Improving a nanobody against bleomycin resistance protein

Target, bleomycin resistance protein from Actinomycetes: MPSNDLAATLEFYERLGFENAGADHSKWNYLIIRRGTVHLHFYLDADVDPLTTASSCYLYTDDADALYAMWQAIGVPTDPSTGSRLQAPVDTEYGIREFALIDPSGNLIRVGSPPLV

Starting nanobody, numbered sequentially along the chain: EVQLVESGGGLVQTGDSLRLSCAASGSIFSAELFAWFRQAPGKQRELVARVLISGGTAYADFAKVRFTISRDTAKQTVYLQMSSLRPEDTAVYYCAVARGLGAYWGQGTQVTVSS

Computed backbone of the complex, before any changes:
Amino acid sequence: MPSNDLAATLEFYERLGFENAGADHSKWNYLIIRRGTVHLHFYLDADVDPLTTASSCYLYTDDADALYAMWQAIGVPTDPSTGSRLQAPVDTEYGIREFALIDPSGNLIRVGSPPLV
Amino acid sequence: EVQLVESGGGLVQTGDSLRLSCAASGSIFSAELFAWFRQAPGKQRELVARVLISGGTAYADFAKVRFTISRDTAKQTVYLQMSSLRPEDTAVYYCAVARGLGAYWGQGTQVTVSS
Repeated sequence: MPSNDLAATLEFYERLGFENAGADHSKWNYLIIRRGTVHLHFYLDADVDPLTTASSCYLYTDDADALYAMWQAIGVPTDPSTGSRLQAPVDTEYGIREFALIDPSGNLIRVGSPPLV
Repeated sequence: EVQLVESGGGLVQTGDSLRLSCAASGSIFSAELFAWFRQAPGKQRELVARVLISGGTAYADFAKVRFTISRDTAKQTVYLQMSSLRPEDTAVYYCAVARGLGAYWGQGTQVTVSS
């Protein structure tokens, strides 16, 4: 995923419990973050406009509501200039309980769990 | 299956200290994040303090001076030492842990601080 500021990207995801798992991002212009077995990769692109970023990924969790509640209570910075925010879970028409996270570079992180029974 | 059991809540007076404990059971013994949250009546649940497996800690502004989070990895237990308690600290206190993208919550323990 692109990032216009790898240090800011690391700080944003560290609040949510991710750890730096890669090489020195100031040297290689590349960031790898990890949480459990999940690795997210970011490359520096100083020309990224957070409001027009089209990059996204999809992550799975056992309970989307439990993870959402944790990130909501930690507090995800909302910033109109980047669009960063957390969006509440909904039941999708394709049978997934899903919420969304928008990071400071405008990347869309969709997080889903198994259908509610 | 992960289960979290909070203990140590109760009724105390302004200025008192209280230590909350959270014991983790089941297969989650090395969670990446342990945290305490609280929810006062009519308010949203908020972070009090968290500790990462790396040892890094973070505190809410109201907790930075008066509260200390710690953990005992051998006992799979996390603690919240609360000092100089005020009536505004009255809330249900929740333990929470994260392992990978899994998040797990305890049932909560009531803390009530009287004037």

All structures and effects on binding described here were computed, and none was measured in an experiment.

1. The first mutant carried G100S in the nanobody's CDR3, where the glycine's backbone formed a hydrogen bond with target R35. The swap was predicted to impair binding severely, so the starting design remained the template. The mutant could not be placed reliably on the target. Glycine fits tight spaces and adopts backbone angles that other residues resist, and the loop may have needed either property.

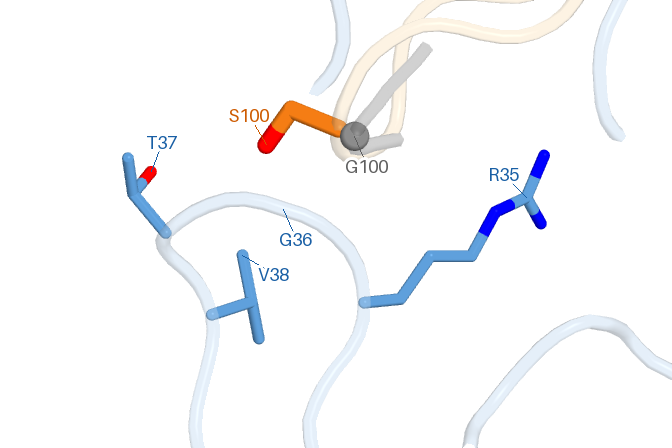
G100S near target R35, G36, T37 and V38, with the old side chain in gray, the new one in orange and target residues in blue. These views use one predicted model apiece and draw its polar contacts as dashes; the text counts only contacts that most of the models share.

2. G102P replaced another CDR3 glycine, one that only grazed target R35 and T61. Predicted binding fell sharply, and the swap was dropped. No dependable binding arrangement emerged. Proline restricts the backbone and lacks an amide hydrogen, which may have been incompatible with the loop's bound shape.

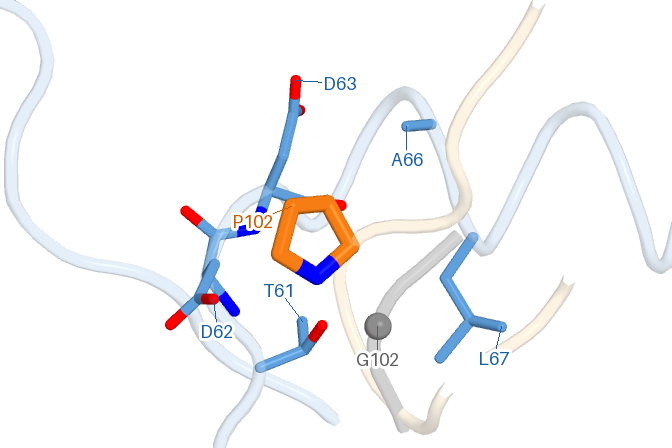
G102P laid onto the template's pose, beside target T61, D62, D63, A66 and L67.

3. Between those glycines, L101 rested against target V38, L59 and L67 and made a backbone hydrogen bond to T61. The swap L101S was predicted to impair binding greatly and was discarded. The model gave no trustworthy complex. A small, polar serine probably could not cover the hydrophobic patch that leucine had occupied.

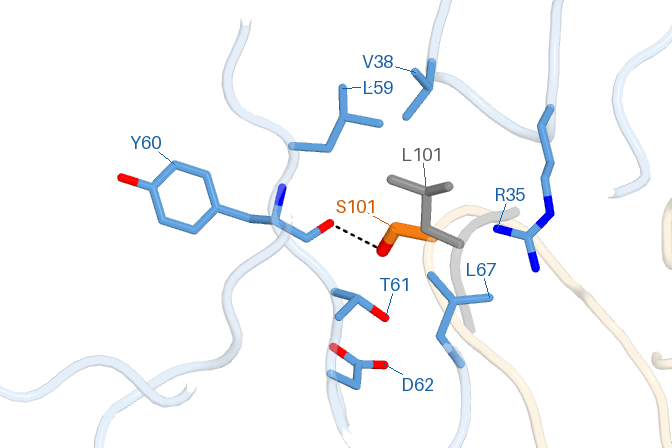
L101S among target R35, V38, L59, Y60, T61, D62 and L67.

4. G102N returned to the CDR3 glycine that lay lightly against target R35 and T61. This mutant was predicted to improve binding and became the template. N102 formed hydrogen bonds with target T61 and D62, including the D62 backbone, and also leaned against D62. The asparagine amide, both a donor and an acceptor, apparently suited this polar edge. The position could evidently take a side chain, which suggested that the earlier trouble was specific to proline.

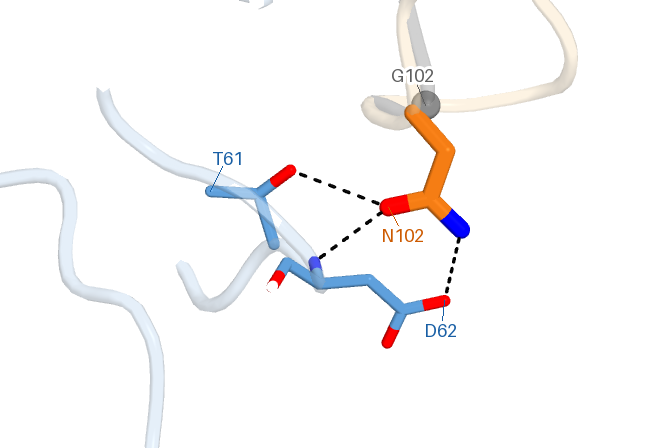
G102N beside target T61 and D62.

5. In CDR2, L52S replaced a leucine that had no lasting contact with the target. Predicted binding was essentially unchanged, and the template kept its leucine. Serine made no consistent contact either, so this side chain seemed to matter little at that stage.

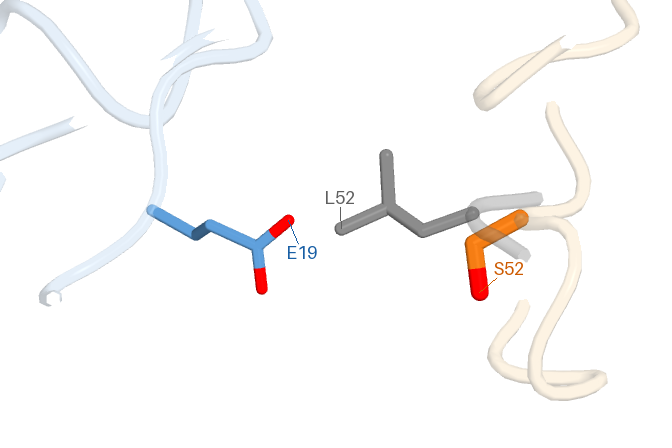
L52S with target E19.

6. A103V enlarged a CDR3 alanine that sat against A66, L67 and M70 of a target helix. The calculations predicted improved binding, and valine joined N102 in the template. V103 touched the same residues, presumably filling the hydrophobic space more fully. Elsewhere, nanobody R50 gained a hydrogen bond to the target E14 backbone and nanobody S54 gained one to E19, while nanobody A98 lost its packing against M70. Part of the benefit may therefore have come from a small shift in how the nanobody sat.

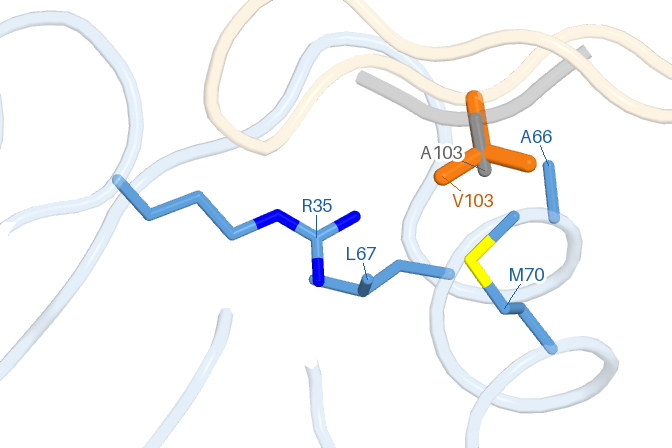
A103V with target R35, A66, L67 and M70.

7. The next swap, V103I, added a carbon to the valine nestled against target A66, L67 and M70. It was predicted to impair binding, so valine stayed. Isoleucine kept the same partners, but the bond from nanobody R50 to the target E14 backbone disappeared. The space was probably already full, and extra bulk may have nudged the nanobody out of position.

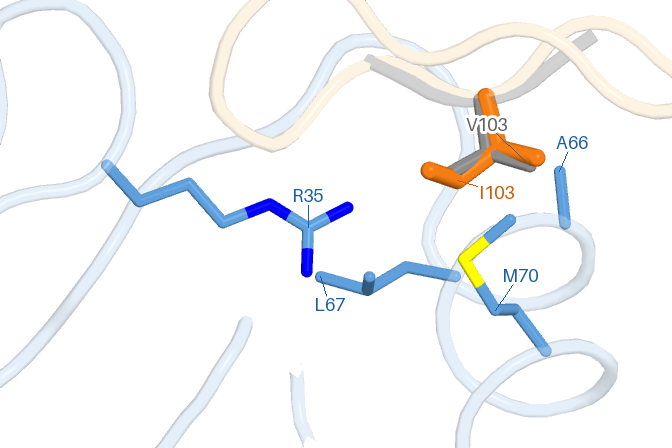
V103I with target R35, A66, L67 and M70.

8. L33I altered the branching of a CDR1 leucine that touched target M70. This made no appreciable difference to predicted binding and was not carried forward. I33 lay against target G17 instead, and nanobody R50 picked up a hydrogen bond to the target R15 backbone. The contacts gained and lost seemed to balance.

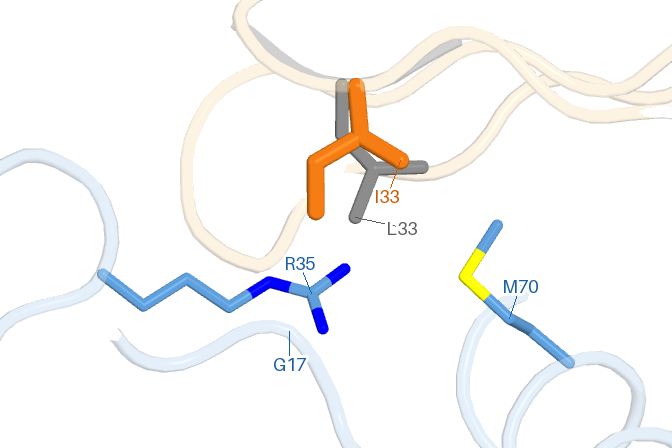
L33I near target G17, R35 and M70.

9. V103M put a longer, flexible side chain in place of the CDR3 valine contacting target A66, L67 and M70. Binding was predicted to suffer, and the template was retained. Methionine met the same residues, so the contacts alone did not explain the loss. Taken with alanine and isoleucine, the result suggested a space best matched by valine's size.

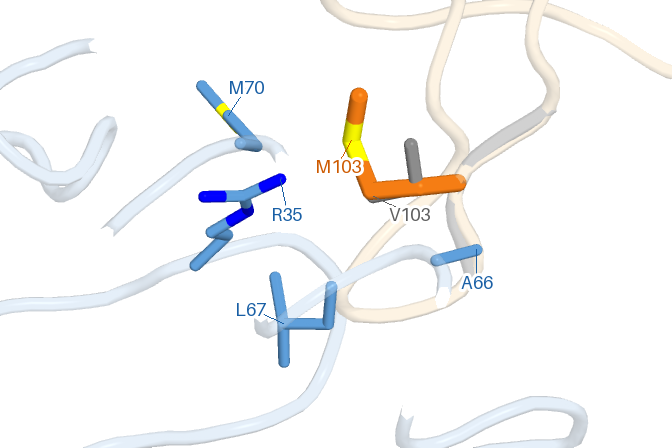
V103M with target R35, A66, L67 and M70.

10. E32D shortened a CDR1 glutamate that had bonded to the target G36 backbone in the starting design but now only brushed that residue. The swap was predicted to improve binding and entered the template alongside N102 and V103. D32 formed a salt bridge with target R35, and neighboring nanobody L33 also settled against that arginine. Since the charge was the same, the likely advantage was geometric: the shorter side chain held its carboxylate where R35 could meet it.

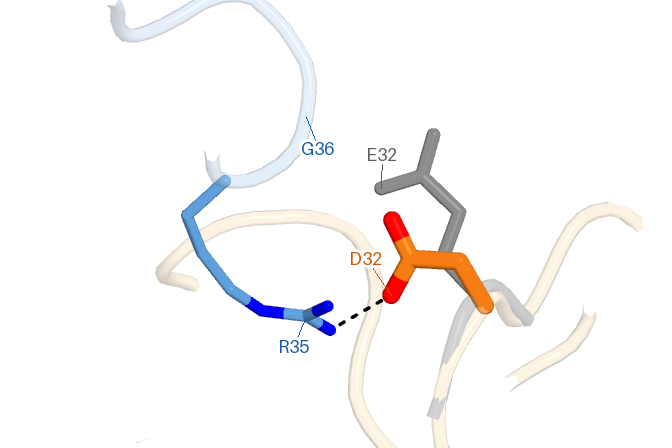
E32D beside target R35 and G36.

11. At the base of CDR3, A96P replaced an alanine in marginal contact with target M70. The prediction was for impaired binding, and alanine was kept. Proline pressed more fully against M70, and nanobody R50 gained a hydrogen bond to the target R15 backbone. These added contacts did not account for the outcome. Proline may have strained the strand leading into the loop.

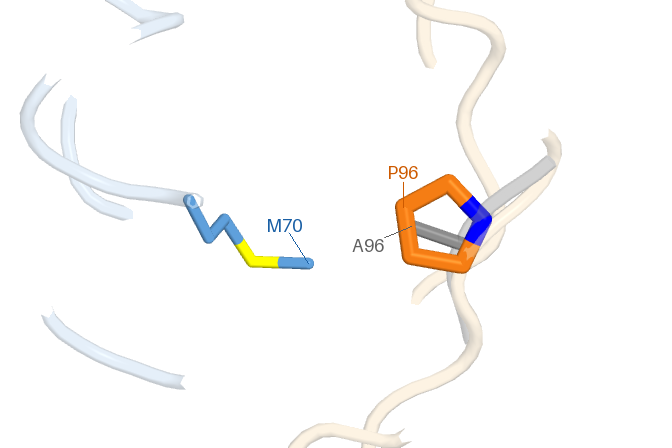
A96P beside target M70.

12. R50K exchanged one positive residue for another in CDR2, where arginine donated a hydrogen bond to the target E14 backbone. This mutant was predicted to impair binding and was set aside. Lysine bonded to the backbones of both E14 and R15, but nanobody D32 and L33 lost their salt bridge and packing with target R35. The shorter side chain may have shifted the nanobody, gaining a local bond at the expense of more valuable contacts.

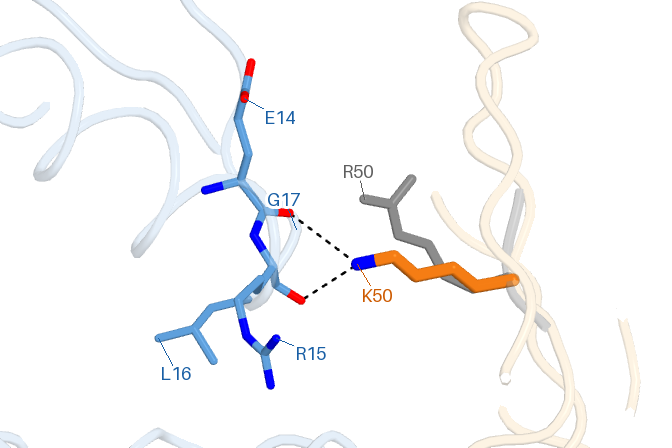
R50K near target E14, R15, L16 and G17.

13. G56S added a small polar side chain to a CDR2 position with no persistent target contact. The predicted effect on binding was negligible, and the template stayed as it was. Serine also remained clear of the target, consistent with a position outside the interface.

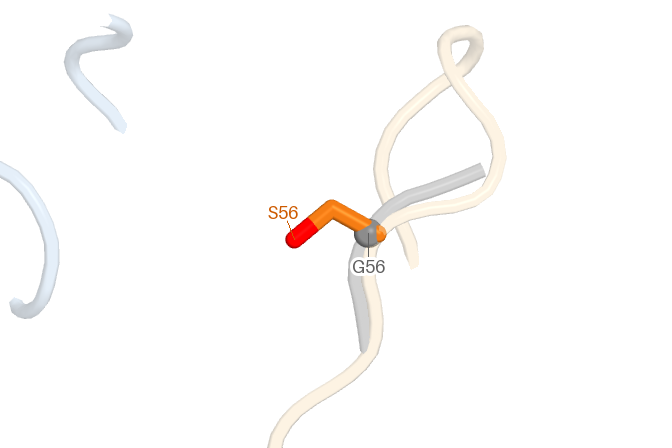
G56S, with no target residue close enough to be drawn.

14. Nearby in CDR2, S54D replaced the serine that was hydrogen-bonded to target E19. A large impairment of binding was predicted, so serine was retained. D54 found no stable partner. Nanobody L52, which by then rested against E19, lost that contact, and framework L47 lost its packing against target I74. Replacing a hydroxyl donor with a negative charge beside a glutamate probably caused repulsion that loosened this side of the interface.

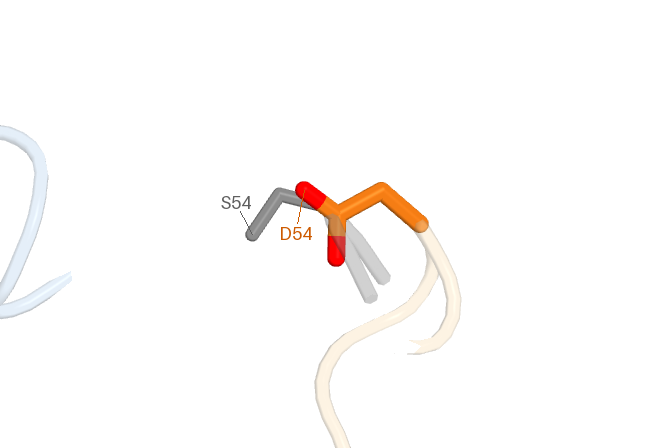
S54D, with the old binder laid onto the new pose and no target residue close enough to be drawn.

15. D32Q put a longer, neutral amide in place of the CDR1 aspartate paired with target R35. Predicted binding dropped steeply, and the swap was rejected. Q32 merely skimmed target G36, the salt bridge was gone, and nanobody L33 no longer lay against R35. Glutamine has glutamate's length without its charge, so the results at this position suggested that both a short reach and a negative charge mattered.

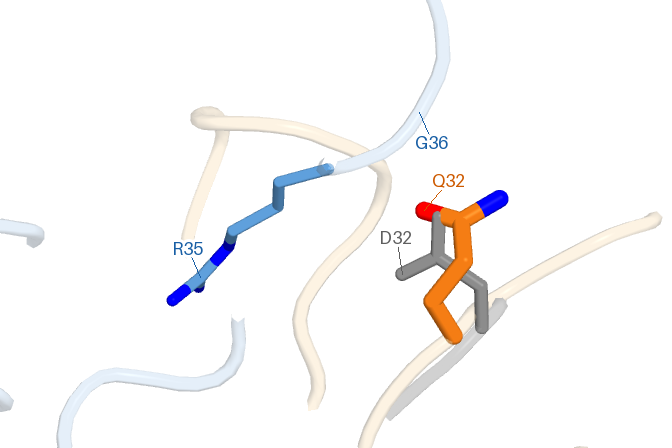
D32Q beside target R35 and G36.

16. A98I introduced a bulky, branched residue at a CDR3 alanine that only faintly touched target R35. It was predicted to impair binding substantially and was not kept. Isoleucine reached target M70, but nanobody L33 lost contact with both R35 and M70, and the backbone hydrogen bond between nanobody L47 and target A73 broke. The larger side chain probably acted as a wedge.

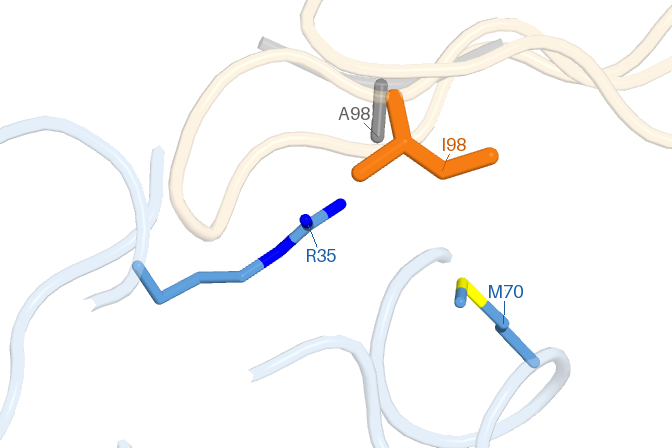
A98I with target R35 and M70.

17. A98L placed leucine at the same CDR3 alanine bordering target R35. The model predicted impaired binding, though less than with isoleucine, and the template again stood. L98 contacted target R35 and M70, and the backbone of nanobody A31 gained a hydrogen bond to R35. However, the salt bridge from nanobody D32 was lost, as was the packing of nanobody L33 against target M70 and of L47 against I74. Both large residues seemed to displace better contacts than they made.

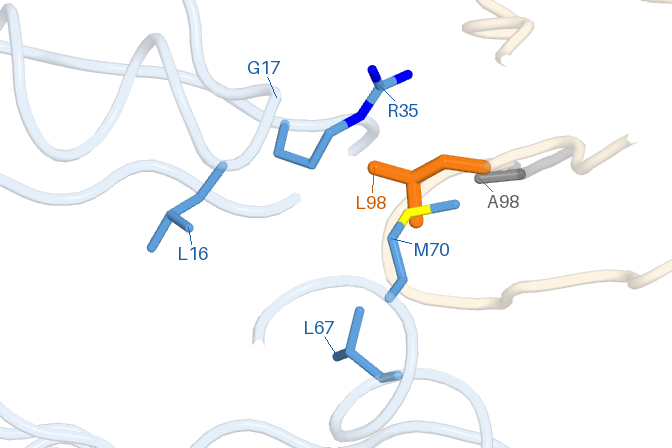
A98L near target L16, G17, R35, L67 and M70.

The best design combined E32D, G102N and A103V. It was predicted to bind far better than the starting nanobody, with a confidently modelled interface.

Final nanobody: EVQLVESGGGLVQTGDSLRLSCAASGSIFSADLFAWFRQAPGKQRELVARVLISGGTAYADFAKVRFTISRDTAKQTVYLQMSSLRPEDTAVYYCAVARGLNVYWGQGTQVTVSS

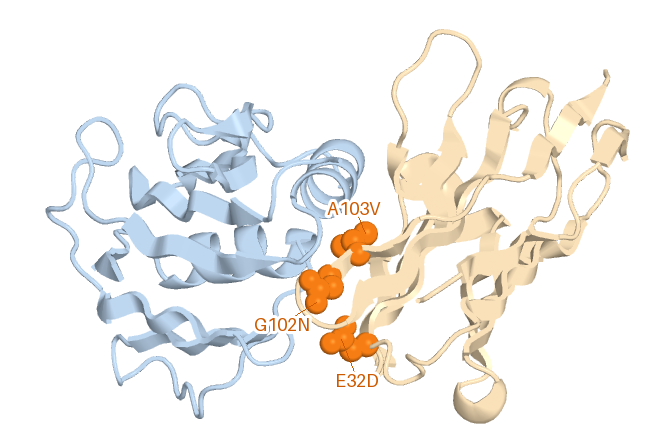
The whole final complex, with the target in pale blue, the nanobody in pale orange and the side chains that differ from the start as orange spheres.

Against this target, the predictions favored a closely fitted CDR3: glycine at 100 for the backbone bond to target R35, a hydrophobic leucine at 101 against V38, L59 and L67, asparagine at 102 to bond with T61 and D62, and a compact valine at 103 against A66, L67 and M70. They also favored a short acid at nanobody position 32 for target R35, arginine at 50 for the E14 backbone, and a small hydrogen bond donor at 54 for E19. Framework residues F37, R45, L47 and W105 covered the target helix from A66 to I74, although no swaps tested them.

The predictions disfavored serine at nanobody positions 100 and 101, proline at 96 or 102, bulk at 98, anything larger than valine at 103, a negative charge facing target E19, and swaps that cost the salt bridge to target R35. Added contacts were no guarantee of better predicted binding, especially when they displaced existing ones.